An asparagine in a loop between two helices marks the middle of the binding site on this target, an HTH luxR-type domain-containing protein from Alphaproteobacteria. Nearby lie a largely nonpolar helical face and a long loop toward the N-terminus. The binder is a nanobody. All structures and binding changes described here are computed predictions, not laboratory measurements.

Target sequence: MDIHANGVRRHVDSTDRDSVNAAHLTPAQVRVMHGVRSGMLNRQIAEDLGIAEATVKAHMTALMRKLNVRNRTQVAIMAQSLAELQ

Starting nanobody: AVQLQASGGGFVQPGGSLRLSCAASGFTSMIYSSGWFRQAPGKEREFVSSINVVSGTTYYADSVKGRFTISRDNSKNTVYLQMNSLRAEDTATYYCAKKVLSASGSVTEYWGQGTQVTVSS

A model of the two together, with the target as the first chain:
């Protein structure tokens, strides 16, 4: 239950399906994204995170879907742009 | 201070055209999605169009497909909505929104003030 879900705010929560689906990246997805920016192979990312390479691929697929980008190169571009703002 | 300024609304006859603009300033995190929503009196806010600024992919509500076109100006960080073949049912306050990704992976949605579009004979 939403803390602010008294009836008035209910329809605001339901007006943007894309907003709900575009929820935050998980910590694992963020770490995968940074590994991609650094030029790491999926195997290297998996070693760094202590997880299977197949799991890294699943995180890549999920983060690409959340950010609506189509390939690894676009993930790298987003990650680099974000780093340059820091 | 983060600001989104929507502009370009007005009065137009059926069949006419308008171009809305959404200018962003004060952002220090990455804007990755921009979009337009509208709300008519007594109705729920509804999605109109959006664009992913990395992939370039555009989305449109069925009610505006073929009549409205979303685009962006990368150098000015401004998003436009070209509205052609306007109808009375397009009368609404139009809001722009932008999704911003932080370094920690958080997504924040910012909303501008609305701009009124009125389509009437």
């Amino acid at each position: 239950m939403d803390i602010h879900a008294n009836g008035v705010r209910r329809h605001v929560d339901s007006t943007d399906r894309d907003s709900v689906n575009a929820a935050h990246l998980t910590p694992a997805q963020v770490r995968v994204m940074h590994g991609v920016r650094s030029g790491m192979l999926n195997r290297q990312i998996a070693e760094d995170l202590g997880i299977a390479e197949a799991t890294v691929k699943a995180h890549m697929t999920a983060l690409m879907r959340k950010l609506n980008v189509r390939n690894r190169t676009q993930v790298a571009i987003m990650a680099q742009s974000l780093a340059e703002l820091q | 201070a983060v600001q989104l300024q929507a502009s370009g609304g007005g009065f137009v006859q059926p069949g006419g055209s308008l171009r809305l603009s959404c200018a962003a300033s004060g952002f220090t995190s990455m804007i990755y999605s921009s979009g337009w929503f509208r709300q008519a009196p007594g109705k729920e806010r509804e999605f109109v169009s959006s664009i992913n600024v990395v992939s370039g992919t555009t989305y449109y509500a069925d009610s505006v497909k073929g009549r409205f076109t979303i685009s962006r100006d990368n150098s000015k960080n401004t998003v436009y909505l070209q509205m052609n073949s306007l109808r009375a049912e397009d009368t609404a306050t139009y809001y722009c929104a932008k999704k911003v990704l932080s370094a920690s992976g958080s997504v924040t949605e910012y909303w501008g003030q609305g701009t009124q579009v009125t389509v009437s004979s």

Numbering runs sequentially along each chain, not by an antibody scheme, and every mutation is in the binder. At the start, Met30 and Tyr32 of CDR1 rest against target Met78, CDR2 surrounds the target loop carrying that asparagine, Asn68, and CDR3 forms backbone hydrogen bonds with target His24 and Leu25. Each step is made on the current lead and compared with it.

Step 1 is Glu109Leu, at a CDR3 glutamate that hydrogen-bonds to target Ser19. Predicted affinity increases sharply, and the variant becomes the current lead. The pose shifts, and the leucine lies against target Val20. A nonpolar side chain probably suits this spot better than a carboxylate, which is costly to take out of water.

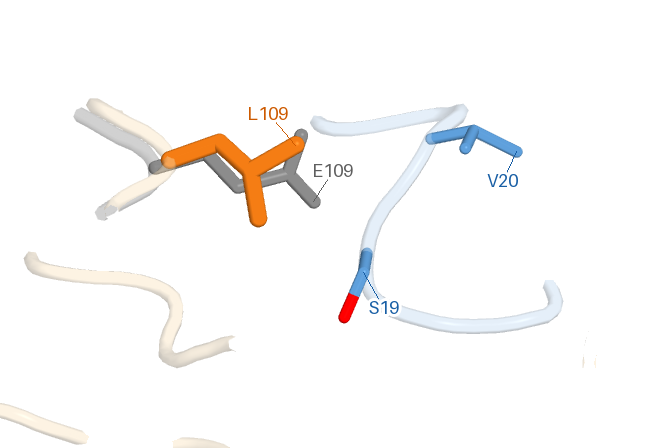
Glu109Leu is shown with the old side chain in gray, the new one in orange, and target Ser19 and Val20 in blue. Throughout, dashed lines are the polar contacts of just the one model drawn; the description keeps to bonds found in a majority of the models.

Step 2 combines Met30Ile + Lys99Ile. Met30 in CDR1 rests on target Met78 and Ser81, while Lys99 in CDR3 only grazes target Asp16, Ser19 and Asn21. The variant ranks far lower and is dropped. It has no reliable pose, so contacts cannot explain the result, and either mutation could be responsible.

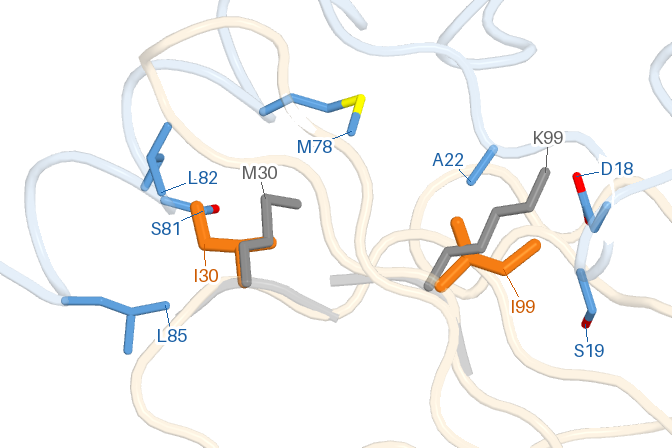
Met30Ile and Lys99Ile appear with target residues including Ser19, Ala22, Met78 and Ser81.

In step 3, Gly105Asn alters a CDR3 glycine whose backbone hydrogen-bonds to that of target Leu25. It is predicted to diminish binding greatly, and glycine stays. The backbone bond survives and the asparagine meets target Leu25 and Val30, but the pose moves: binder Met30 leaves target Met78, and binder Val54 leaves target Val69 and Gln74. Making room for a side chain here appears to cost packing elsewhere.

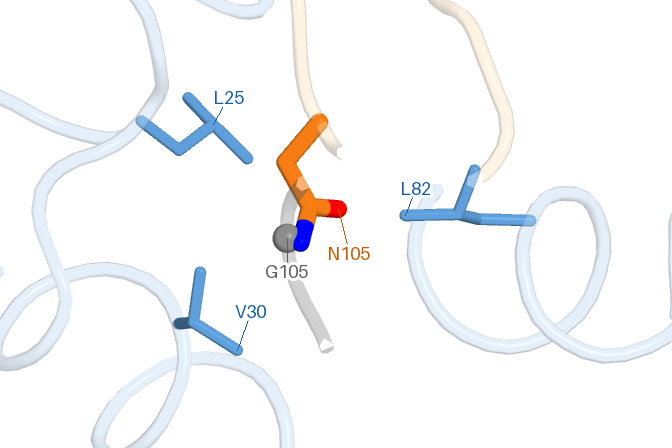
Gly105Asn is drawn beside target Leu25, Val30 and Leu82.

Step 4, Ser55Thr, adds a methyl group to a CDR2 serine that, in the current lead, only brushes target Asn68 and Gln74. The variant comes out ahead in the prediction and is carried forward. The threonine sits against target Gln74, Ile77 and Met78, suggesting that its extra bulk helps cover the helical face. As the pose adjusts, binder Tyr32 gains a hydrogen bond to the backbone of target Lys66, and binder Met30 trades target Met78 for Leu85. Binder Asn52 gives up its bond to the backbone of target Asn68.

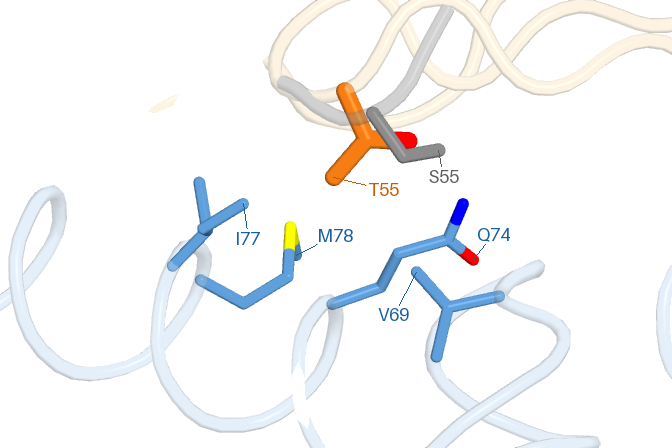
Ser55Thr is shown with target Val69, Gln74, Ile77 and Met78.

Step 5 places Thr108Pro in CDR3, at a residue with no lasting target contact. Predicted affinity decreases steeply, so threonine is retained. No dependable pose emerges. Proline restricts the backbone and removes an amide hydrogen, which may disturb the neighboring binder Val107 in its contact with target His24.

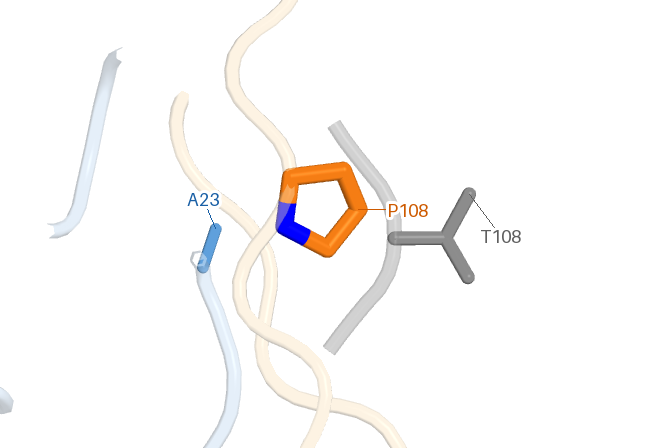
Thr108Pro appears near target Ala23.

Step 6 pairs Thr58Gln + Leu101Trp. The backbone of Thr58 in CDR2 hydrogen-bonds to target Arg70, and Leu101 in CDR3 nestles against target Leu25 and Leu82. The pair falls far behind in the prediction and is set aside. The binder cannot be placed with confidence. Tryptophan may be too large for the leucine's space, although its effect is not separated from the glutamine's.

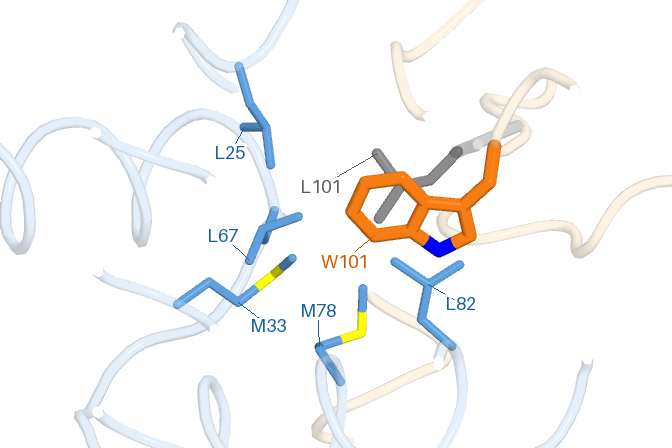
Leu101Trp is drawn among target Leu25, Met33, Leu67, Met78 and Leu82.

In step 7, Ser104Phe enlarges a CDR3 residue in marginal contact with target Val30. The variant ranks about level with the current lead, which stands. Despite a shift in pose, the ring also only skims Val30, so it probably buries little new surface.

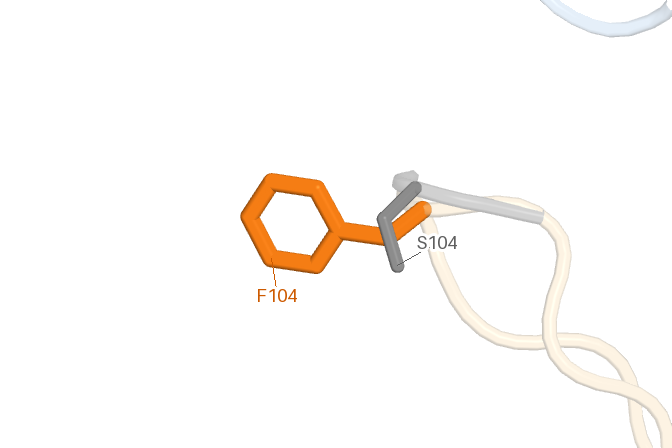
Ser104Phe is shown with no target residue close enough to draw.

Step 8 makes two CDR2 mutations, Thr55Ser + Tyr59Asn. Thr55 covers target Gln74, Ile77 and Met78, and Tyr59 lies against target Asn68 and Arg70. The combination is expected to reduce affinity substantially and is not kept. The serine turns to the target loop, touching Val69 and hydrogen-bonding with Asn68 and Arg70, while the new asparagine finds no steady partner. The contact changes of step 4 are reversed. Lost packing at either position could account for the decline.

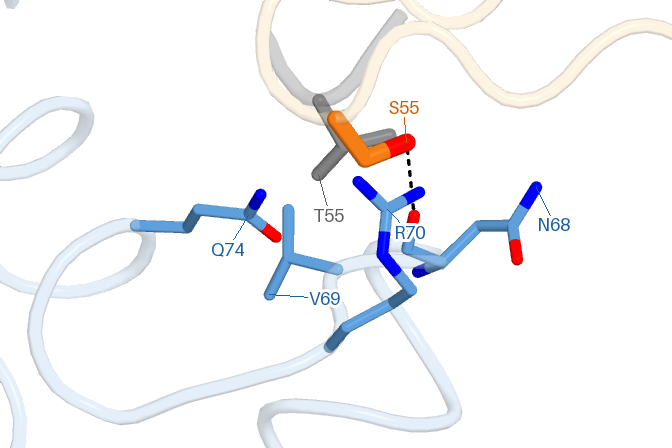
Thr55Ser appears with target Asn68, Val69, Arg70 and Gln74.

Step 9, also in CDR2, is Ser50Leu + Tyr59Phe. Ser50 has no consistent contact with the target, whereas Tyr59 leans on target Asn68 and Arg70. The pair is predicted to boost binding and becomes the current lead. The leucine reaches target Asn68, and the phenylalanine keeps both of the ring's partners. In the shifted pose, binder Lys99 gains a hydrogen bond to target Asn68, and binder Thr55 meets target Val69. Closer enclosure of Asn68 is a plausible reason, though neither mutation can be credited alone.

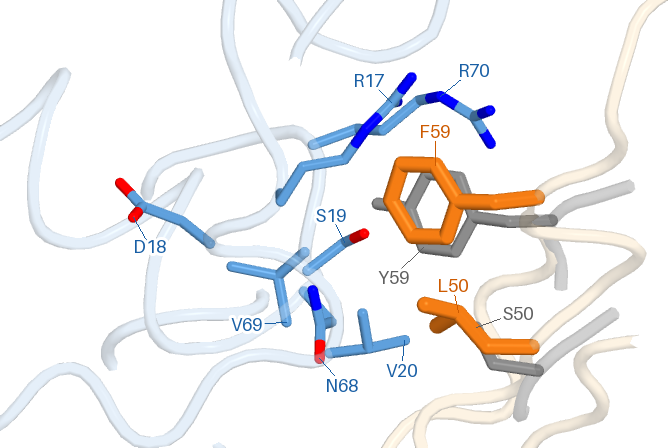
Ser50Leu and Tyr59Phe are shown with target residues including Val20, Asn68, Val69 and Arg70.

Step 10 introduces Ala103Phe at a CDR3 alanine that touches target Gln86. Predicted affinity is essentially unchanged, and alanine remains. The ring reaches target His34, Leu82 and Ala83 as well as Gln86. The contacts do not explain why this wider footprint brings no gain.

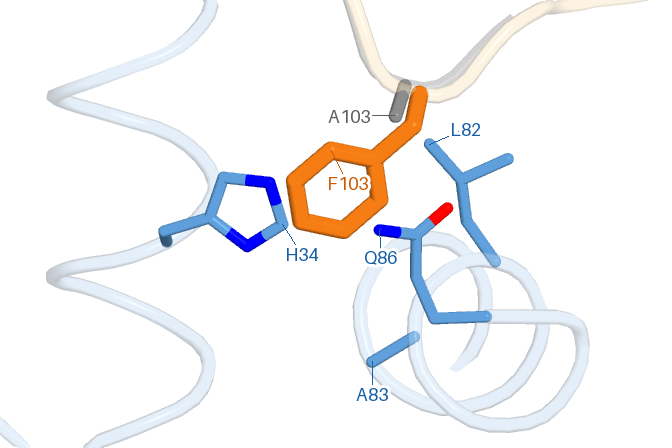
Ala103Phe is drawn with target His34, Leu82, Ala83 and Gln86.

In step 11, Lys99Phe replaces the CDR3 lysine, which now lies along target Val20 and hydrogen-bonds to target Asn68 and the backbone of Asn21. The variant ranks much lower and is discarded. The binder adopts a different pose, with the phenylalanine against target Leu67 and Leu82. The lysine likely ties the two target loops together through hydrogen bonds that a nonpolar side chain cannot supply.

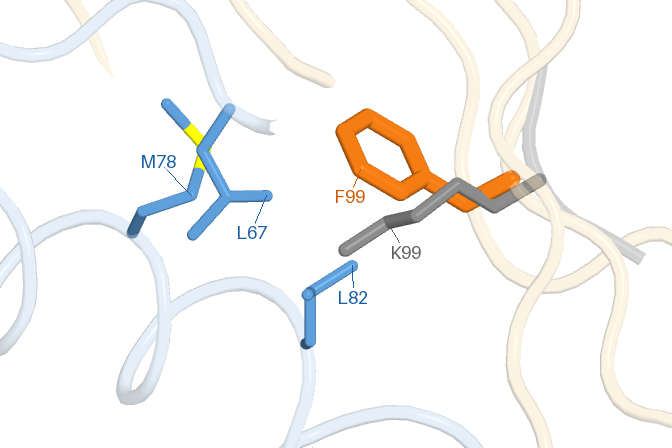
Lys99Phe appears beside target Leu67, Met78 and Leu82.

Step 12 is Leu109Pro, at a CDR3 leucine that by now has only light contact with target Val20 and Ala22. The two designs come out about even in the prediction, and leucine is kept. The proline rests on target Ala22, and a shift brings binder framework residue Phe37 against target Asp18. This tolerance suggests that step 1 owes more to removing the glutamate than to leucine's particular shape.

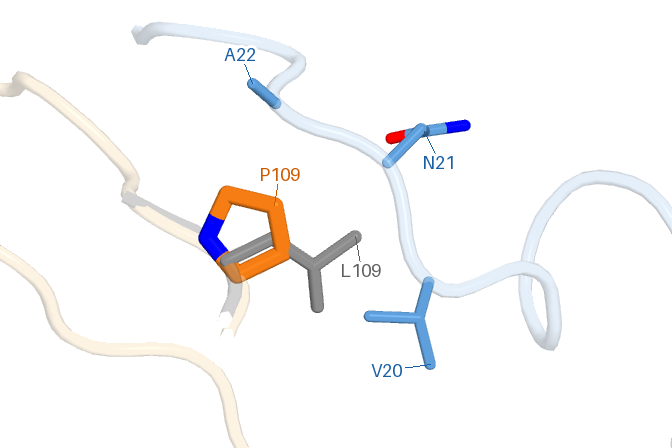
Leu109Pro is shown next to target Val20, Asn21 and Ala22.

Step 13, Leu101Thr, changes the CDR3 leucine seated against target Leu25 and Leu82. A large decrease in predicted affinity follows, leaving the current lead in place. The threonine holds no stable contact, and the binder docks differently. A shorter, more polar side chain seems unable to anchor CDR3 on this hydrophobic patch.

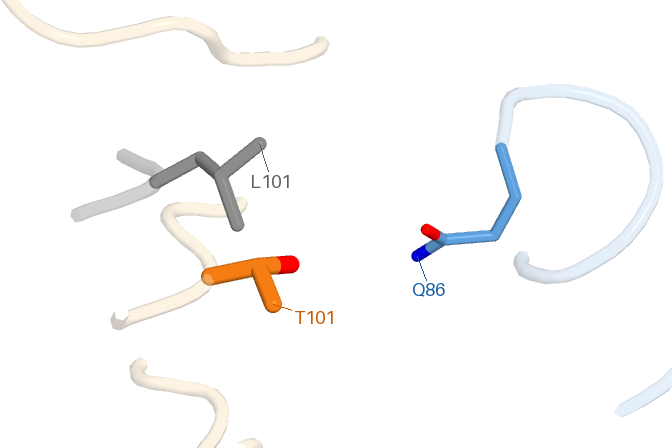
Leu101Thr is drawn with target Gln86.

Step 14 joins Asn52Leu + Gly105Arg. Asn52 in CDR2 hydrogen-bonds to the backbone of target Leu67, and Gly105 in CDR3 pairs with the backbone of target Leu25. The variant is predicted to diminish binding severely and is dropped. There is no trustworthy pose to inspect. Leucine's side chain cannot make the asparagine's bond, and arginine adds bulk at the position probed in step 3, so either may contribute.

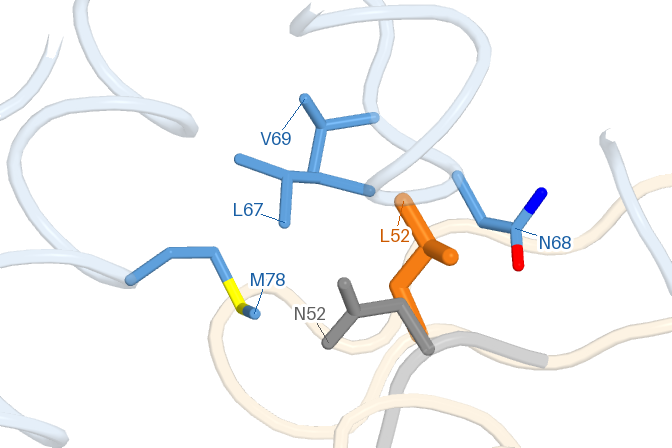
Asn52Leu appears with target Leu67, Asn68, Val69 and Met78.

In step 15, Ser33His + Ser106Thr alters a CDR1 serine that hydrogen-bonds to target Asn68 and a CDR3 serine that scarcely reaches target His24. The pair ranks far lower, and both serines stay. The histidine presses on Asn68 without the hydrogen bond, while the threonine remains peripheral. The pose shifts: binder Val54 gains target Ile77, but binder Leu50 loses Asn68, and binder Tyr32 and Asn52 lose their bonds to the target backbone. Crowding by histidine is the likelier cause, though it is not tested alone.

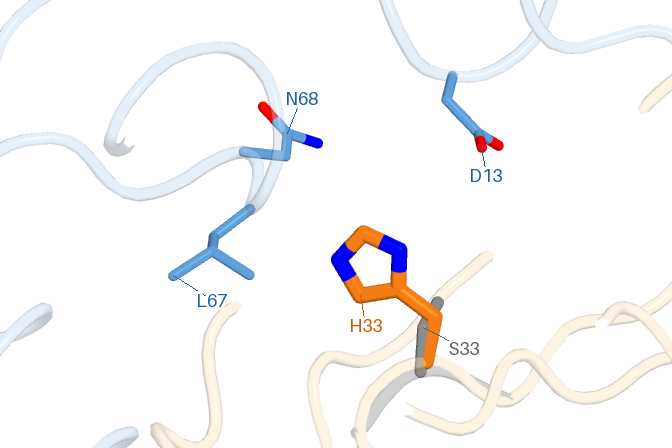
Ser33His is shown with target Asp13, Leu67 and Asn68.

Step 16 combines Ser33Thr + Leu101Phe, changing the CDR1 serine bonded to target Asn68 and the CDR3 leucine on target Leu25 and Leu82. The variant is expected to reduce affinity and is not adopted. The threonine keeps the hydrogen bond and adds packing against Asn68, while the phenylalanine retains target Leu82 but exchanges Leu25 for Leu67. Losing Leu25 or crowding Asn68 could be the cause, and the two cannot be told apart.

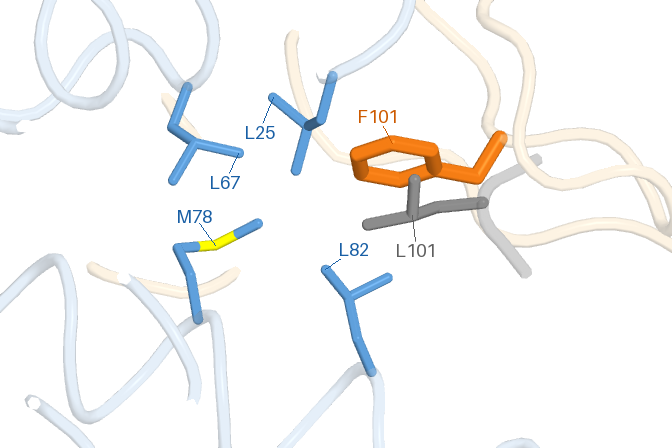
Leu101Phe is drawn among target Leu25, Leu67, Met78 and Leu82.

The best design overall is the lead from step 9, which carries Ser50Leu + Ser55Thr + Tyr59Phe + Glu109Leu. It ranks far higher than the start, and its interface is predicted with confidence.

Final nanobody: AVQLQASGGGFVQPGGSLRLSCAASGFTSMIYSSGWFRQAPGKEREFVSLINVVTGTTFYADSVKGRFTISRDNSKNTVYLQMNSLRAEDTATYYCAKKVLSASGSVTLYWGQGTQVTVSS

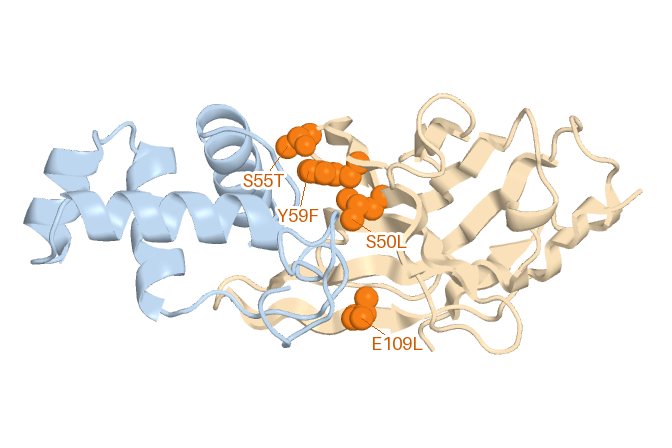
The whole final complex is shown with the target in pale blue, the binder in pale orange, and side chains that differ from the start as orange spheres.

The predictions favor a binder that surrounds target Asn68 with both polar and nonpolar groups. Binder Ser33 and Lys99 supply hydrogen bonds, Leu50 and Phe59 supply cover, and Tyr32 and Asn52 hold the adjacent target backbone. Position 99 is best served by the long, hydrogen-bonding lysine. A small polar residue at 33, leucine at 50 and an aromatic ring at 59 also appear favored, although that evidence comes from paired mutations.

On the target's nonpolar surfaces, the predictions favor side chains of moderate size: threonine at binder position 55 against target Ile77 and Met78, and leucine at 101 against target Leu25 and Leu82. Binder position 109 does better with leucine or proline than with glutamate, near where framework Phe37 and Phe47 cover target Val20. CDR3 also grips target His24 and Leu25 through its backbone, an arrangement that fares best with glycine at 105 and no proline at 108.

The changes to avoid are added bulk at binder position 105, a nonpolar replacement at 99, and a short polar residue at 101, where variants carrying aromatic rings also rank lower. Phenylalanine at 103 or 104 brings no predicted benefit, even where it adds contacts.